# A nanobody against a Gloeocapsa anti-sigma factor

The target is an anti-sigma regulatory factor (a Ser/Thr protein kinase) from an unclassified Gloeocapsa, and the sequence may be just one domain of it. The binder is a 119-residue nanobody, numbered sequentially rather than by an antibody scheme.

Target: MAHTKRKDIIFKGKEKLLRQFRLQQRTELTETTKVLQWLEVTLKPLIPEKVYWQCQVALIEAFTNIVRHAHYNLPSHTPIEIQINLYIHYLEMCVWDWGEPFDLIKYLQSLGPIQSQSLEKEEGRGLYLIHELMDEVEHTRLSQGRNCLVMRKLIEREINPKNH

Starting nanobody: QVQLAETGGGLVQPGGARTLSCAASESVSSFLLMGWYRQAPGKPRELVAEITYYGGARYGDSLKGRFTISRDNAANTVNLQMNNLAPEDTALYYCNALRVNDDDVDEYWGQGTQVTVSS

Predicted structure:
Amino acid sequence: MAHTKRKDIIFKGKEKLLRQFRLQQRTELTETTKVLQWLEVTLKPLIPEKVYWQCQVALIEAFTNIVRHAHYNLPSHTPIEIQINLYIHYLEMCVWDWGEPFDLIKYLQSLGPIQSQSLEKEEGRGLYLIHELMDEVEHTRLSQGRNCLVMRKLIEREINPKNH
Amino acid sequence: QVQLAETGGGLVQPGGARTLSCAASESVSSFLLMGWYRQAPGKPRELVAEITYYGGARYGDSLKGRFTISRDNAANTVNLQMNNLAPEDTALYYCNALRVNDDDVDEYWGQGTQVTVSS
């Protein structure tokens, strides 16, 4: 798609980092409230409302997926680290976990089309939603036993001063 | 060349209030981010408040709802209302603005205005 080529150029370009936010949470579903509160005072005021809600949904789905699946057999004190990098025309949300290696792309392909019957199962729905809401999703196994999920979203800013 | 001019500084008693204003040589609504930073002697510069093109505001961690930033398009200013001031709020307060130019950002700073809370 033509939009995909533009995304590749923007995401690979050298944009100035405008703001960076970090949060580390425990492996507990109750921590979702703290993630939401953190987003309210960091990211929400800096981006258009529609983009914010898409990012919020994607991040919460990523966090809960880690708690319920990636860390299901790990102690509750196992950290989940979140970093948000805000650039001029996009943002990226990075989430690190200590779970087993996981091929997100292969898993998403196994779920089939969005209109398929697999949408009735909550277990695949969150990861599928992340892929639908974000403009780019990467999942990488790091050498130190961690996984890194990177979610990128284009920000269409209408900050174009009228021609003077 | 964008110019930023701060006003409203001065000496204030503990518990008092003060409003800082930042006037810009161009429309304040044309900046992606505009706001206030402060620096006390021997300390790093820190965010006080910023307001975005979209109208959202963000505040530094230590302010706990005592400060409010707003944009006044009619006056072409960005204002910082400071309430319940304490000696630790003594600092040089700077106006800051960021303007997006394609894939780059131009950053502008005012010269600063001193706020001194008497001990």

The site on the target spans helical residues Val41, Thr42, Pro45 and Leu46, strand residues Leu18, Arg19, Phe21 and Leu86, and loop residues including Lys16, Ile47, Pro48, Ile88, His89, Arg157 and Glu158. All structures and outcomes here come from computation, with no laboratory measurement behind them. Each mutant is built on the running best and compared with it.

## CDR2 and the helix face

The first mutant, T52K/Y54H, changes two CDR2 residues. The binder's Thr52 hydrogen-bonds to the backbone of target Pro45 and rests on Leu46, while its Tyr54 covers Leu46, Ile47 and Pro48 and hydrogen-bonds to Arg157. The pair is predicted to weaken binding greatly, and no reliable pose emerges. A long, charged lysine may fit poorly against the helix, though the two mutations are not separated here.

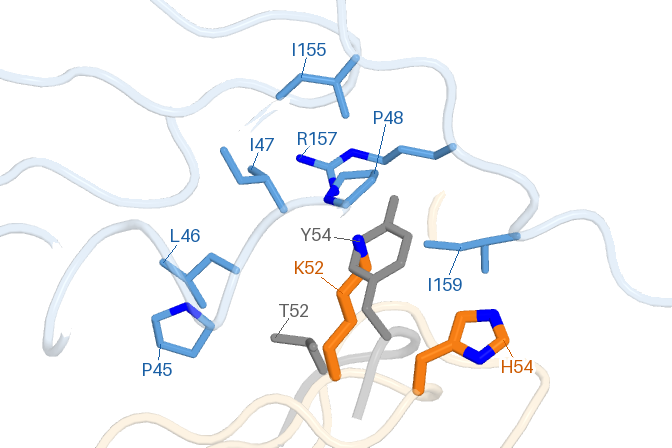
T52K/Y54H overlaid on the earlier pose near target Pro45, Leu46, Ile47 and Pro48, with old side chains gray, new ones orange and target residues blue. Each close-up shows one of several predicted models, with close polar atoms joined by dashes; some don't hold up in repeat predictions, and the text doesn't count them.

In Y53F/A57W, also in CDR2, the original Tyr53 lies against target Glu158 and Ile159 and hydrogen-bonds to the Glu158 backbone, while Ala57 only grazes Pro45. This mutant is expected to hurt. Phe53 keeps the packing without the hydrogen bond, and Trp57 gains little for its size. The missing hydroxyl is a plausible cause, but the tryptophan may contribute.

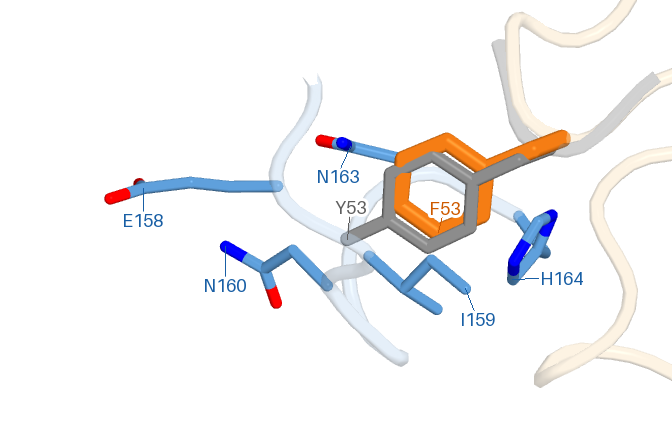
Y53F beside target Glu158, Ile159 and Asn160.

E50D/D104N shortens CDR2's Glu50, which forms a salt bridge with target Arg19, and neutralizes CDR3's Asp104, which brushes Ile88. Predicted binding weakens sharply, leaving the placement uncertain. Aspartate keeps the charge but may be too short to reach Arg19; an effect of Asn104 cannot be excluded.

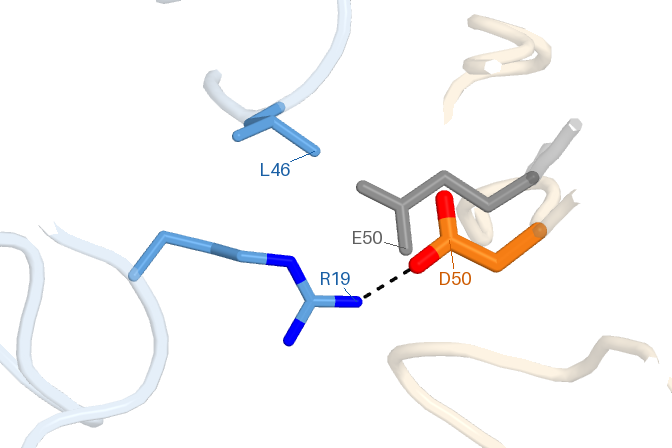
E50D with target Arg19 and Leu46.

R58Y replaces a CDR2 arginine that lies across target Phe21, Val41, Thr42 and Pro45, close to the like charge of Arg19. The mutation is expected to hurt badly, and the model finds no dependable pose. Although tyrosine removes the charge, its rigid ring may not fit where a flexible chain does.

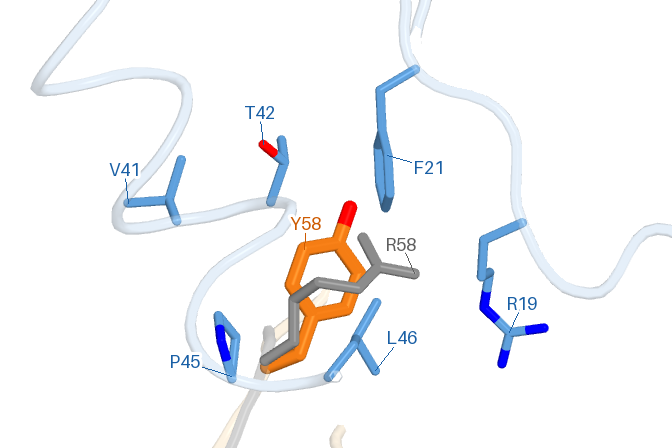
R58Y among target Arg19, Phe21, Val41, Thr42, Pro45 and Leu46.

## Leu46 and its surroundings

L32Y alters a CDR1 leucine that touches target Arg157 and Ile159. It is predicted to strengthen binding and becomes the running best. Tyr32 still rests against Arg157 and now hydrogen-bonds to the Leu46 backbone. Elsewhere in the binder, Arg58 gains contact with Leu46 and Tyr54 loses its hydrogen bond to Arg157. The gain probably comes from a side chain long enough to pack in one place and reach a backbone partner in another.

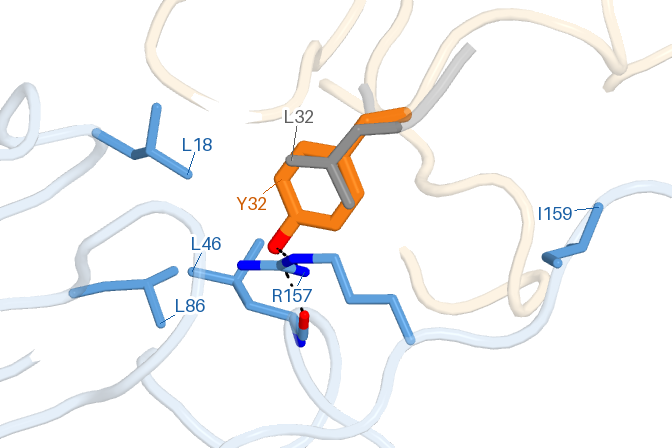
L32Y near target Leu18, Leu46, Leu86 and Arg157.

Y54H/V105S changes Tyr54, seated on target Leu46, Ile47 and Pro48, and CDR3's Val105, seated on Lys16, Leu18 and Ile88. Predicted binding stays about the same, and the mutant is not kept. His54 has no steady contact and Ser105 only skims its neighbors, while the binder also loses the Thr52 hydrogen bond and the Arg58 contact with Pro45. The contacts do not explain this tolerance. It does point to Lys52 as the likelier problem in the first mutant, albeit on a different background.

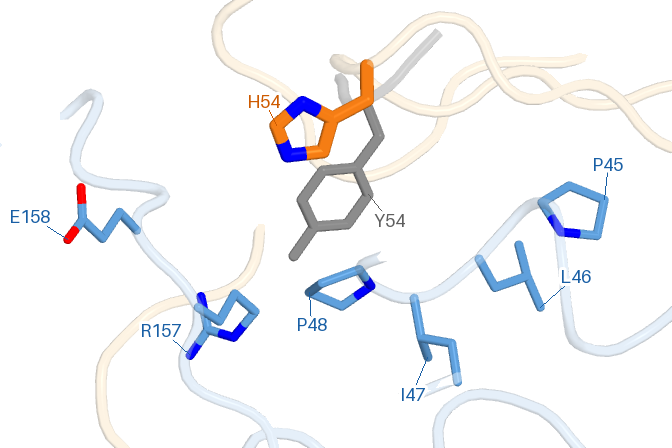
Y54H beside target Leu46, Ile47, Pro48 and Arg157.

With Y32H, histidine replaces the tyrosine that links the target's Leu46 backbone and Arg157. A large loss of binding is predicted, with no trustworthy pose. Histidine is probably too short to make the same hydrogen bond. Since leucine also lacks that bond yet supports a pose, the ring's greater polarity may count against it too.

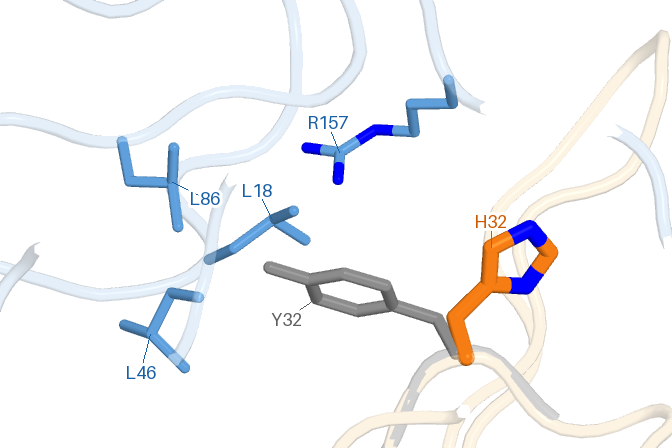
Y32H overlaid on the earlier pose near target Leu46 and Arg157.

T52R swaps out the threonine that hydrogen-bonds to the target's Pro45 backbone and touches Leu46. On its own, it is expected to hurt severely, and the nanobody no longer docks convincingly. As with lysine, a long cationic chain seems unsuited to this close approach to the helix.

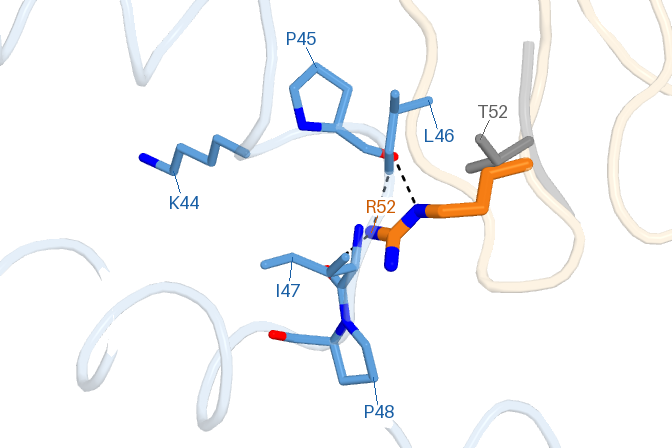
T52R with target Lys44, Pro45 and Leu46.

V28I/R58I combines a mutation at CDR1's Val28, which has no lasting target contact, with one at Arg58, on the nonpolar patch beside target Arg19. Together they are predicted to weaken binding. Ile28 remains out of contact. Ile58 removes the charge repulsion and keeps Phe21, Thr42, Pro45 and Leu46, but loses Val41, and the binder's Thr52 hydrogen bond disappears. Branching close to the backbone may disturb how CDR2 sits, although Ile58 is not tested alone.

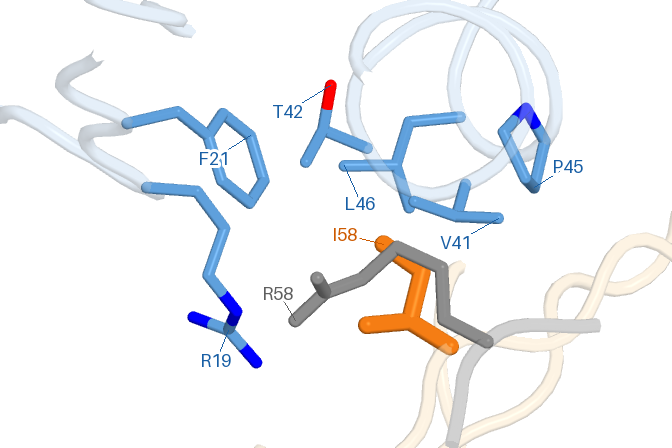
R58I against target Phe21, Thr42, Pro45 and Leu46, with Arg19 and Val41 nearby.

## The His89 loop and the helix face

D102L changes a CDR3 aspartate whose backbone hydrogen-bonds to target His89. Binding is predicted to weaken substantially. Leu102 loses that bond and settles against Ile159, while the binder's Tyr53 picks up Pro161. The hydrophobic side chain seems to draw CDR3 away from His89, and the new packing does not compensate.

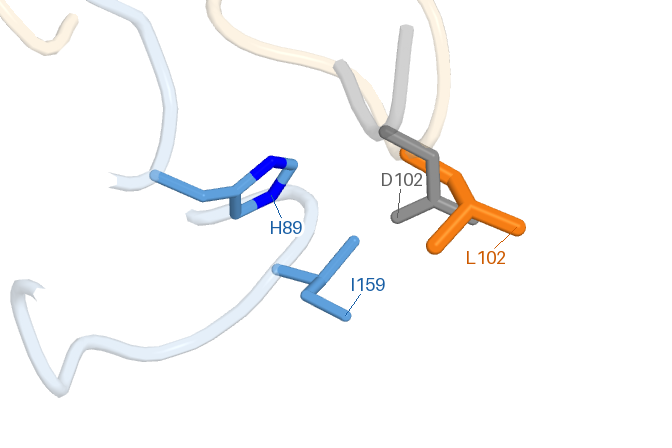
D102L with target His89 and Ile159.

T52F puts an aromatic ring in place of the threonine at target Pro45 and Leu46. This is expected to hurt greatly and yields no credible pose. Because phenylalanine is uncharged, bulk is the simplest explanation shared with lysine and arginine, all of which also lack the hydroxyl.

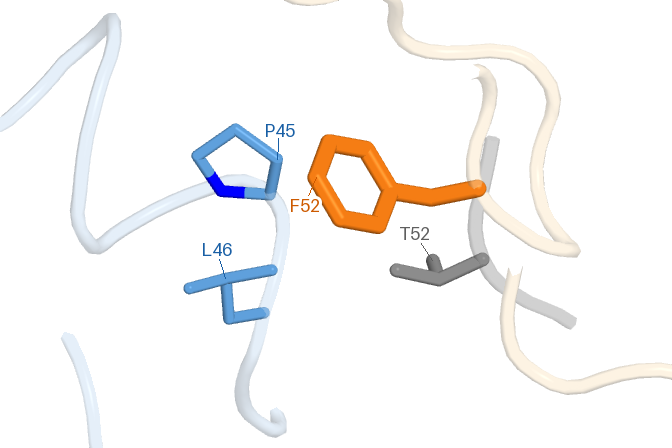
T52F beside target Pro45 and Leu46.

S27L/G56S mutates CDR1's Ser27, which makes no stable contact, and CDR2's Gly56, which lightly touches target Pro45. The prediction is weaker binding. Leu27 just reaches Asn163, Ser56 presses on Pro45, and the binder's Asp104 gains a salt bridge to Lys16. However, Thr52 loses its hydrogen bond and Tyr54 leaves Leu46 and Ile47. A side chain at position 56 may nudge CDR2 off the helix, though neither mutation is isolated.

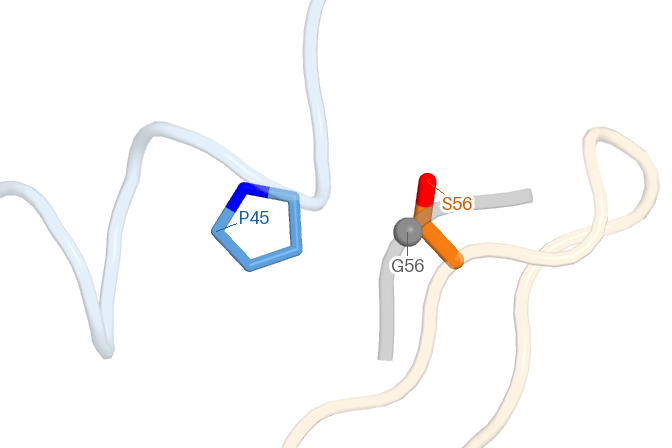
G56S next to target Pro45.

T52S/R58L changes both the threonine bonded to the target's Pro45 backbone and the arginine near Arg19. The combination is expected to help, and it joins L32Y in the running best. Ser52 keeps the hydrogen bond while giving up contact with Leu46. Leu58 covers Phe21, Thr42, Pro45 and Leu46 without a repelling charge. Isoleucine reaches the same residues with a poorer outcome, so charge removal is not the whole explanation. Leucine's shape, the smaller serine or both may let CDR2 sit better.

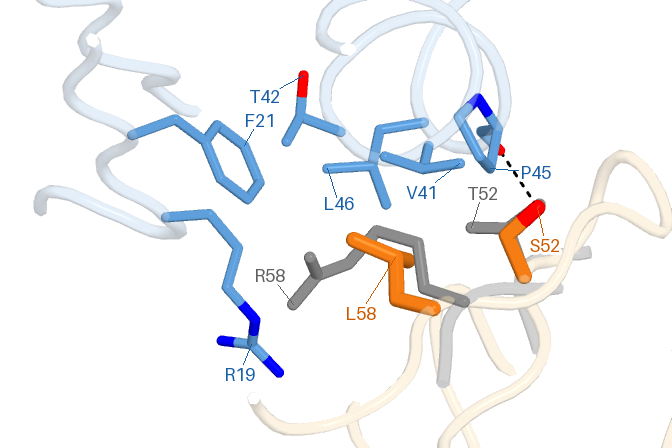
T52S/R58L with target Arg19, Phe21, Thr42, Pro45 and Leu46.

L33E/D102F alters CDR1's Leu33, at the fringe of target Arg19 and Leu46, and Asp102, which now bonds to His89 through both backbone and side chain. A steep drop in binding is predicted, and the pose is unresolved. Glu33 may bring a charge into nonpolar surroundings, and Phe102 cannot make the side-chain hydrogen bond. Either could be responsible.

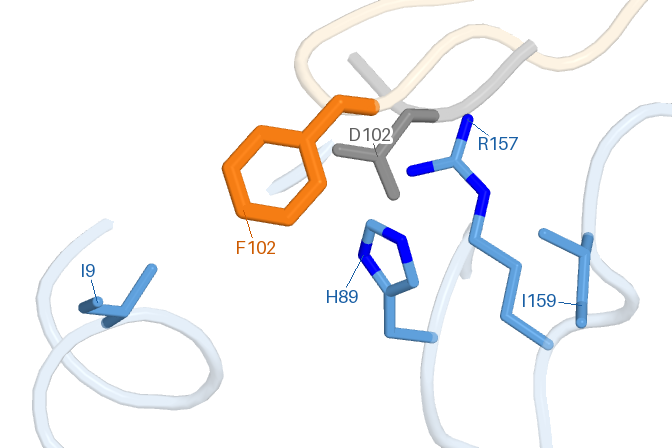
D102F near target His89, Arg157 and Ile159.

L58F/D102G enlarges the leucine on target Phe21, Thr42, Pro45 and Leu46 and removes the aspartate side chain that meets His89. These mutations are predicted to weaken binding markedly. Phe58 retains only Phe21 and Thr42, and Gly102 keeps only the backbone bond. The ring may fit poorly, as suspected for tyrosine, and glycine may loosen CDR3, but their shares are unknown.

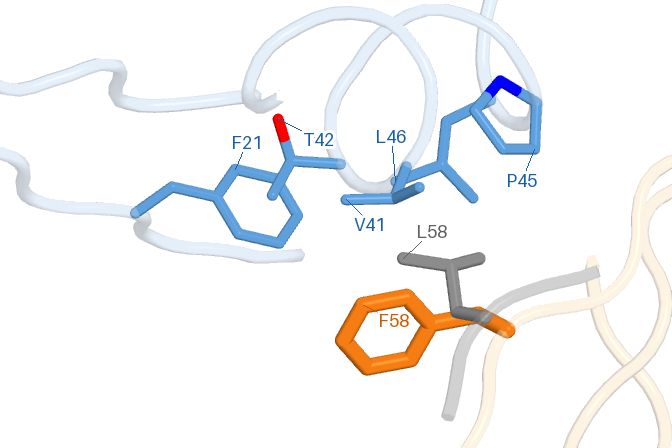
L58F among target Phe21, Thr42, Pro45 and Leu46.

## The interface as a whole

The best design overall is L32Y/T52S/R58L. It is predicted to bind much more strongly than the starting nanobody, and its interface is modelled with confidence.

Final nanobody: QVQLAETGGGLVQPGGARTLSCAASESVSSFYLMGWYRQAPGKPRELVAEISYYGGALYGDSLKGRFTISRDNAANTVNLQMNNLAPEDTALYYCNALRVNDDDVDEYWGQGTQVTVSS

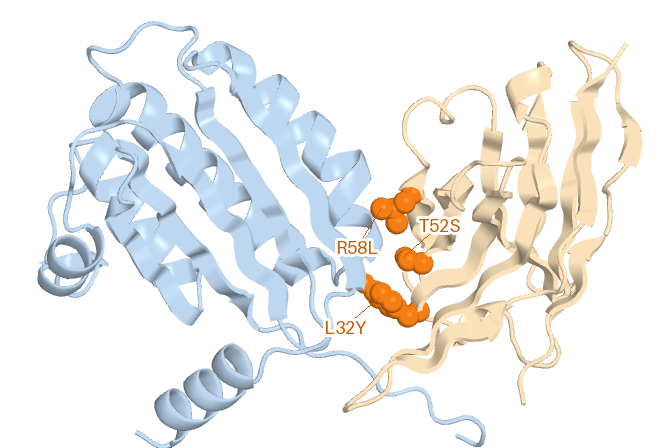
The final complex, with the target pale blue, the binder pale orange and side chains that differ from the start as orange spheres.

The predictions favor a binder that fits closely around target Pro45 and Leu46. At binder position 32 they favor tyrosine, which in the final model packs against and hydrogen-bonds to both Leu46 (through its backbone) and Arg157. Position 52 suits a small hydroxyl residue facing the Pro45 backbone. Leucine at 58, paired with Ser52, is the preferred cover for the Phe21 patch.

The predictions also support keeping Glu50 for target Arg19 and Asp102 for His89, and more tentatively Tyr53 and Gly56. The binder's Tyr54 on the helix end and Val100 and Val105 on Ile88 complete the interface, although 54 and 105 tolerate a joint change. The choices to avoid are bulk at 52, histidine at 32 and, with less certainty about each substitution, aromatic rings at 58, a shorter acid at 50 and nonpolar replacements at 102.